Editing an Antibody Fv Against ThiS

The target was the thiamine biosynthesis protein ThiS from Micrococcaceae.

Target sequence: MQQIEFILNTEAATVPAGSTVRELLAAHLGKSIGTDGRASDGSRLGVAVAVDSAVVPRSGWNDFELKPGHRVELVTAAQGG

Starting heavy chain (HC) and light chain (LC), each numbered sequentially: VH: QVQLQQSGAELVKPGASVKLSCKASGYDIELYFLYWVKQRPGQGLEWIGEILAFFDYTNFNEKFKSKATLTVDKSSSTAYMQLSSLTSEDSAVYYCTRGNSKEYWGQGTLVTVSA VL: DIQMTQSPASLSVSVGETVTITCRASENVHKMVAWYQQKQGKSPQLLVYAASYLADGVPSRFSGSGSGTQYSLKINSLQSEDFGSYYCQHSLSKPFTFGGGTKLEIK

This is the structural model for those sequences.
């Protein structure tokens, strides 16, 4: 399986080619995350994702494929709108 | 068409403050990090800090943390940088930029601090 | 903070020559390096991102390379419109620092 290299929160990281933001978050947080972006245990994740400085909305996490050279930032939301 | 339009040149006295604006069009200003960059002649380019309005998040180069304040007015799609306690060291061109693989830069705002 | 040491600071060359500008990062930046061109009186313009990818519309005479701490921008067959200043920048961690710049002048 081909691996791609990217940056997660200032650290070099690798994932299999074709990996999505949802899958990355599940592995990074140690939680099962559904295709709707919700933790399977019902908790709020309290995190937002930016890739190359652009927000990836929770509704898009399952469809957003990571690419070589992406810079992924996990950001704690300061407040809900 | 993405565009960043910055406010006009400023001539200010030492000790004063100035507020620079950066109006975004062609995209949702709240969903992208916006960076600010300083350029003095002979000093090159310096990254000042960033703002992501979606999360009410700012982050600064430590050098500028007490100098610069970043805000966004979402209703006018305009970012602001306020520079405080101005000295001659603050005389520079200041840029706003949207930093992703399709980078967009404002045209720059010249600030001149003169007694 | 990660430092970017750029060289040379200036270079005087003729149209048609090949130019290489280098940047050394103080630590591994994992190819998170961009190169910019800035013409007199204008804002910087992106040439290269992620060490080696050309930005849209950039002529193929420009190329970037490097890994780890060592990165280069190469300009083959220099054209008259290529004169100006060049900067590298890393984007691994904040602050995203720039190299000191290279002024490319016509001989």

All structures and outcomes here were computed, and none was measured in a laboratory.

Trial 1. HC F54L + LC F96E replaced two phenylalanines, the first resting against target V55 in CDR-H2 and the second against target R71 in CDR-L3. Predicted affinity increased, and the variant became the parent sequence. HC L54 still met V55, while LC E96 formed a salt bridge with R71. HC N100 gained hydrogen bonds to target S53 and R71, although HC Y35 lost its bond to S53. Pairing the arginine with an acid plausibly helped, but neither edit was tested alone.

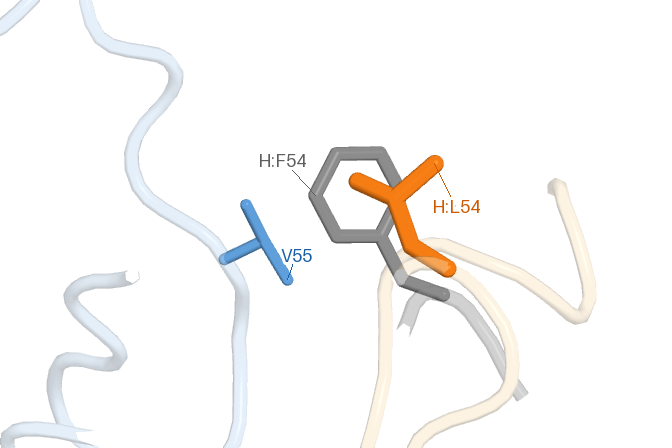
HC F54L beside target V55, with the old side chain in gray, the new one in orange and the target in blue. Here and below, any dashes link polar atoms that lie close in one sampled model; the text follows the consensus of the predictions, so the two can differ.

Trial 2. HC F33D altered a CDR-H1 residue that lay against target A50, S53 and E73 and made a backbone hydrogen bond with S53. The variant was a far poorer predicted binder and was dropped. It could not be placed reliably on the target. Aspartate probably left the ring's space unfilled while bringing a negative charge near E73.

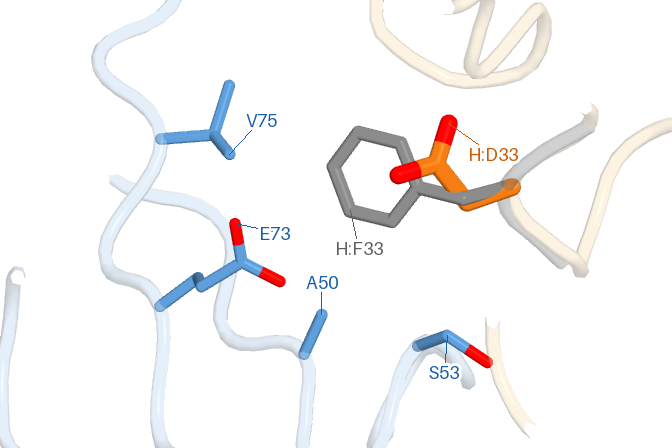
HC F33D laid onto the parent's pose, with target A50, S53, E73 and V75.

Trial 3. HC F55I + HC Y57W changed two CDR-H2 aromatics, which touched target A48 and V55, and target V75, respectively. Predicted affinity decreased, so the parent sequence stayed. HC I55 kept A48 but traded V55 for V75, and HC W57 remained on V75. The new shapes may have fitted this nonpolar patch less well, though the contacts did not show which edit was responsible.

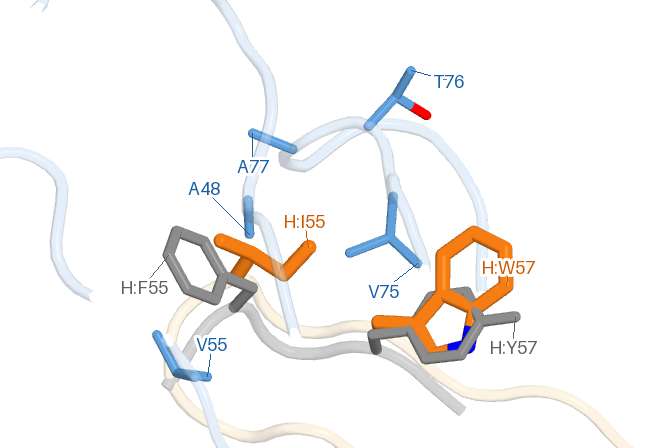
HC F55I + HC Y57W among target A48, V55 and V75.

Trial 4. LC S91P replaced a CDR-L3 serine whose backbone hydrogen-bonded to target R71. The variant was expected to be a stronger binder and became the parent sequence. Proline kept that bond, the backbone of LC L92 added another to R71, and HC F33 reached target V75. HC Y35 lost its bond to R71, LC L92 left target I7, and the positive HC K102 was no longer close to R71. Proline restricts backbone motion and may have held the loop in a shape suited to the arginine.

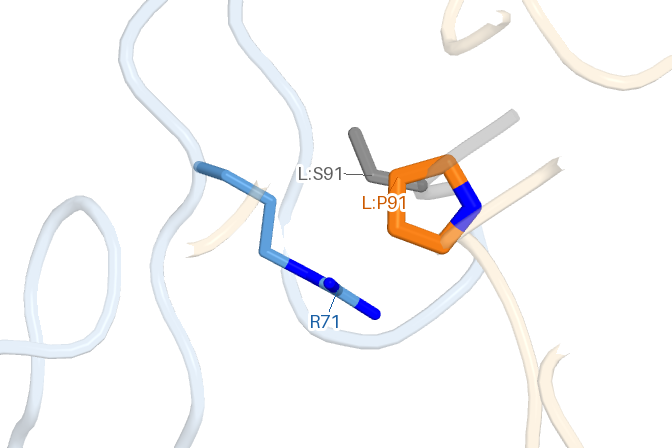
LC S91P beside target R71.

Trial 5. LC K94H exchanged a CDR-L3 lysine that formed a salt bridge with target E73 while sitting near the like-charged R71. Predicted affinity fell sharply, and the edit was rejected. Histidine made no lasting contact with the target. Shorter and mostly neutral, it probably could not replace the attraction to E73, which apparently outweighed any repulsion from R71.

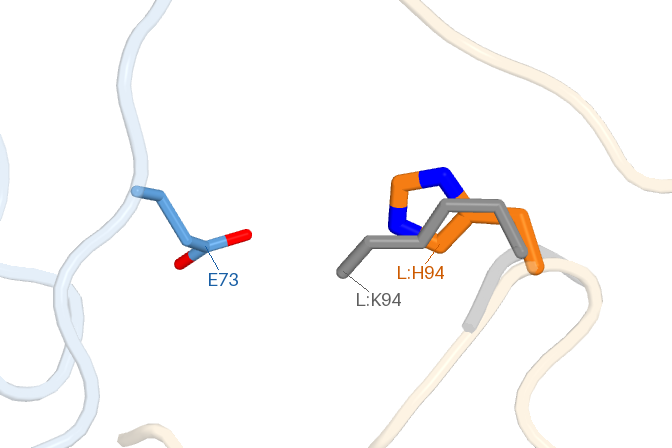
LC K94H near target E73.

Trial 6. HC Y32E + HC N100D introduced two acids. The CDR-H1 tyrosine had rested on target A54, and the CDR-H3 asparagine had touched target D52 and hydrogen-bonded to S53 and R71. The pair gave a much poorer predicted binder and was discarded. No dependable binding position emerged. Repulsion from D52 or loss of the ring on A54 could each have contributed.

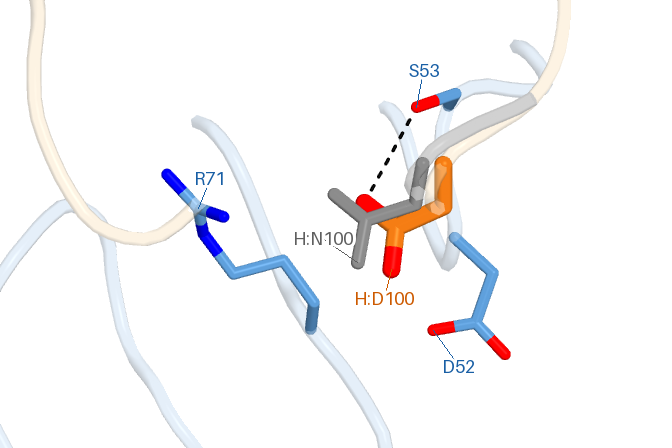
HC N100D with target D52, S53 and R71.

Trial 7. LC M32G removed a CDR-L1 side chain that lay against target I7 and R71. This variant was expected to be a much weaker binder, and the parent sequence was retained. Its placement on the target was uncertain. Flexible methionine can mold itself to an isoleucine and an arginine's hydrocarbon stem, whereas glycine probably left a gap.

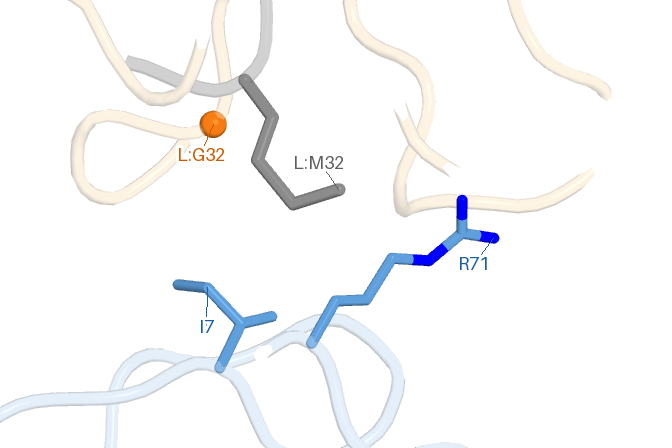
LC M32G beside target I7 and R71.

Trial 8. HC G99N + LC M32I enlarged a CDR-H3 glycine that only grazed target S53 and replaced the methionine on target I7 and R71. Predicted affinity decreased steeply, and neither edit was kept. The model settled on no trustworthy arrangement. Asparagine may have crowded the loop, or branched isoleucine may have lacked methionine's reach; the trial could not separate these possibilities.

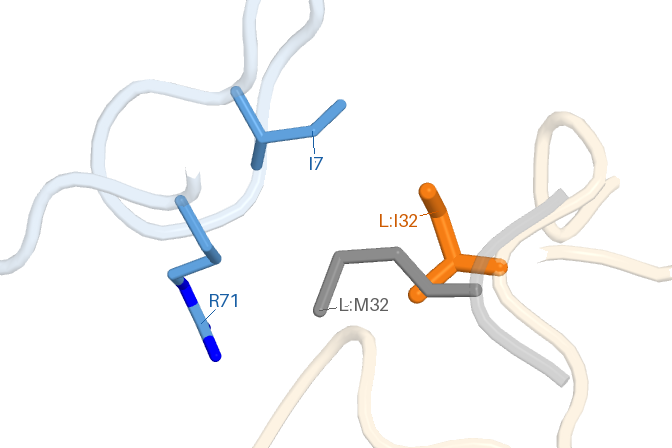
LC M32I laid onto the parent's pose, with target I7 and R71.

Trial 9. HC F33Y added a hydroxyl to the ring that now contacted target A50, S53 and V75. The result was a far poorer predicted binder, which was set aside. Tyrosine preserved the contact and backbone bond with S53 but lay against target E73 instead of A50 and V75. The hydroxyl probably fitted badly among those nonpolar side chains and displaced the ring.

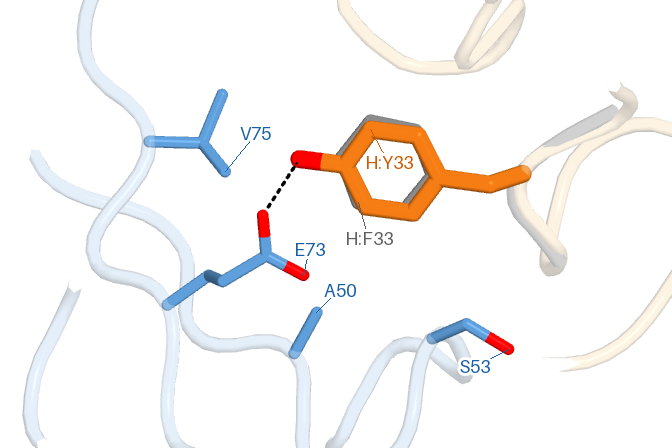
HC F33Y among target A50, S53, E73 and V75.

Trial 10. HC N100D + LC P91T changed the asparagine that contacted target D52, S53 and R71, along with the proline whose backbone bonded to R71. Predicted affinity dropped greatly, leaving the parent sequence in place. The complex could not be modelled with confidence. As in trial 6, an acid beside D52 was a plausible cause, but threonine may also have loosened CDR-L3.

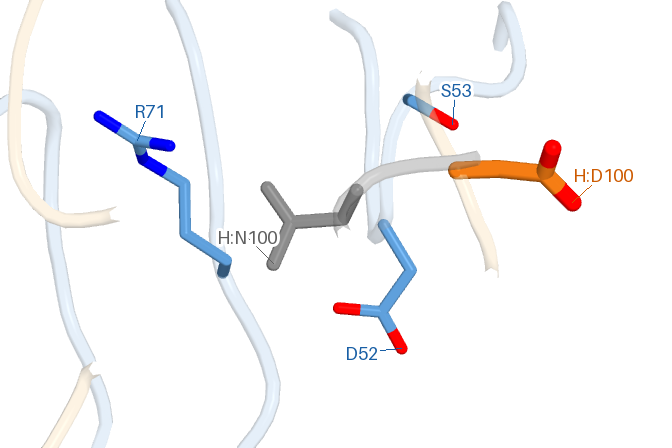
HC N100D laid onto the parent's pose, with target D52, S53 and R71.

Trial 11. HC Y57R put a charged side chain in place of the tyrosine on target V75. The variant was expected to be a far weaker binder and was not carried forward. Arginine still touched V75, as HC L52 now did, but HC F33 lost target A50 and HC F55 lost target V55. Tyrosine may have supported the neighboring nonpolar contacts in a way that flexible arginine could not.

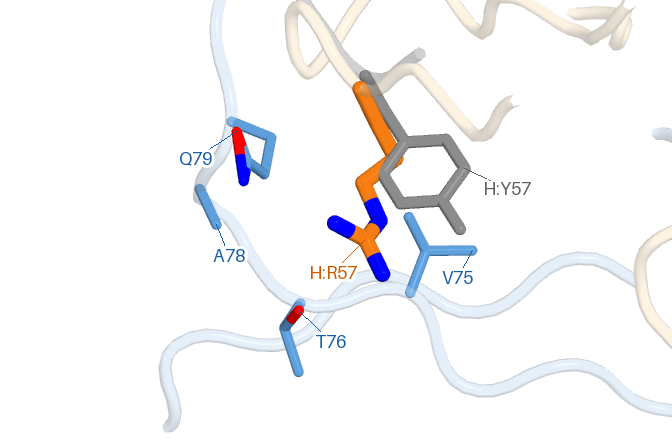
HC Y57R near target V75, T76, A78 and Q79.

Trial 12. HC F33E substituted glutamate for the ring on target A50, S53 and V75. A large decrease in predicted affinity followed, and the edit was dropped. No reliable binding mode was found. Although longer than aspartate, glutamate likewise offered charge where the site seemed to favor a nonpolar surface.

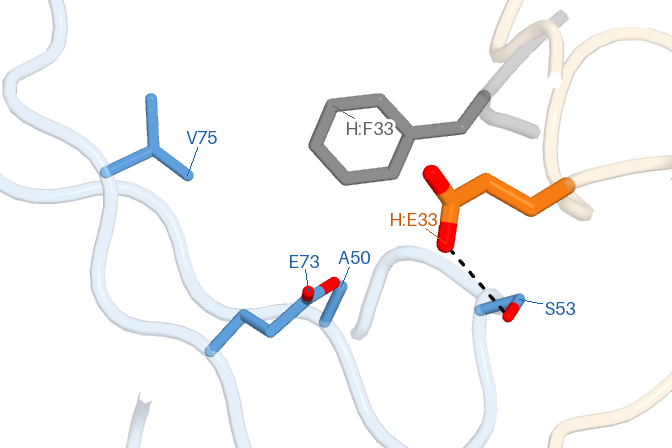
HC F33E among target A50, S53, E73 and V75.

Trial 13. HC F33Q + LC H30K replaced the same ring and a CDR-L1 histidine that touched target I7. This was a much poorer predicted binder, so both edits were discarded. Its position on the target was unresolved. Loss of the phenylalanine could have been enough, leaving the lysine's effect unknown.

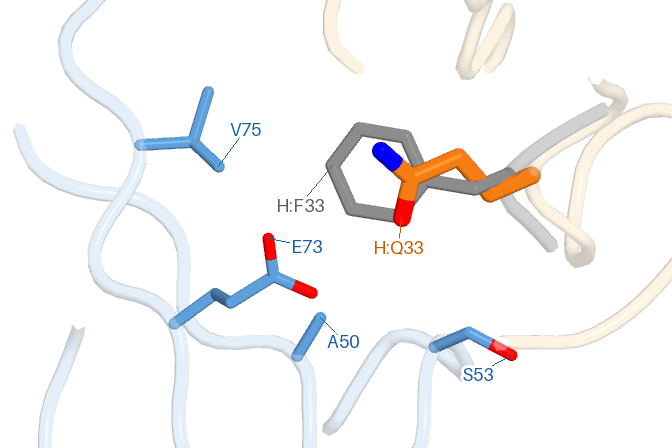
HC F33Q laid onto the parent's pose, with target A50, S53, E73 and V75.

Trial 14. HC F33S put a small, neutral side chain at the site facing target A50, S53 and V75. Predicted affinity decreased markedly, and the parent sequence stood. The model again gave no dependable placement. Because serine is uncharged, the result suggested that lost nonpolar packing mattered even without an added acid.

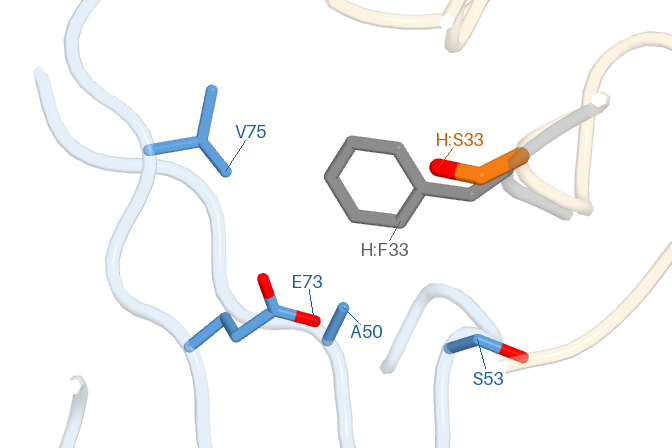
HC F33S laid onto the parent's pose, with target A50, S53, E73 and V75.

Trial 15. HC F33Y + LC L92I combined the tyrosine edit with a change to the CDR-L3 leucine that touched target T10 and bonded to R71 through its backbone. The variant was expected to be a much weaker binder and was rejected. It had no well-defined position on the target. Tyrosine alone had been costly in trial 9, so little could be inferred about isoleucine.

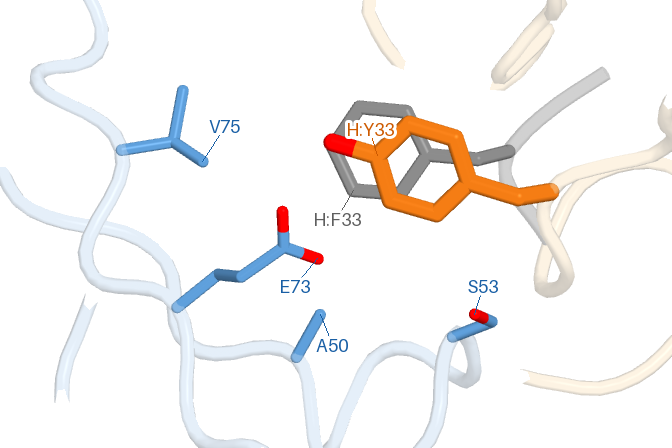
HC F33Y with target A50, S53, E73 and V75.

The best design came from trial 4 and carried HC F54L + LC S91P + LC F96E. It was a far better predicted binder than the start, with a confidently modelled interface.

Final sequences: VH: QVQLQQSGAELVKPGASVKLSCKASGYDIELYFLYWVKQRPGQGLEWIGEILALFDYTNFNEKFKSKATLTVDKSSSTAYMQLSSLTSEDSAVYYCTRGNSKEYWGQGTLVTVSA VL: DIQMTQSPASLSVSVGETVTITCRASENVHKMVAWYQQKQGKSPQLLVYAASYLADGVPSRFSGSGSGTQYSLKINSLQSEDFGSYYCQHPLSKPETFGGGTKLEIK

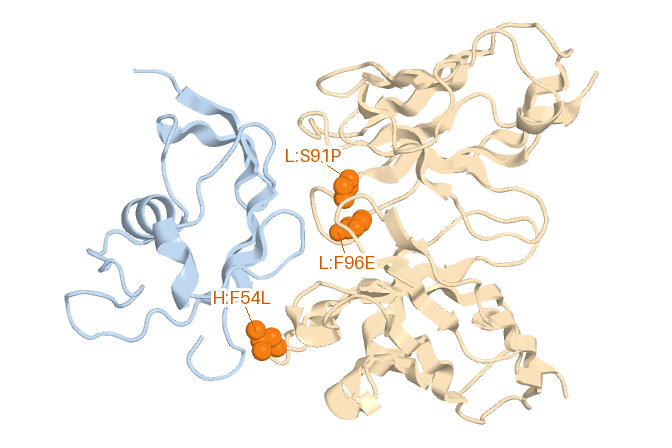
The whole final complex, with the target in pale blue, the binder in pale orange and side chains that differ from the start as orange spheres.

Against this target, the predictions favored nonpolar cover for A48, A50, V55 and V75. Phenylalanine at HC 33 was central, since acidic, small polar and even tyrosine replacements all fared badly. Beside it, the preferred set was leucine at HC 54, phenylalanine at HC 55 and tyrosine at HC 57, where arginine was costly. The backbones of HC L31 and HC F33 anchored the target loop at V55 and S53, and methionine at LC 32 covered target I7 and R71.

For the target's charged residues, the predictions favored lysine at LC 94 opposite E73, and proline at LC 91 with CDR-L3 backbone bonds to R71. Glutamate at LC 96 and neutral asparagine at HC 100 also appeared suitable, although neither position was edited alone, and the glutamate's salt bridge was not among the final design's main contacts. The predictions argued for avoiding polar groups at HC 33, loss of the side chain at LC 32, loss of the lysine facing E73 and, less certainly, an acid beside target D52.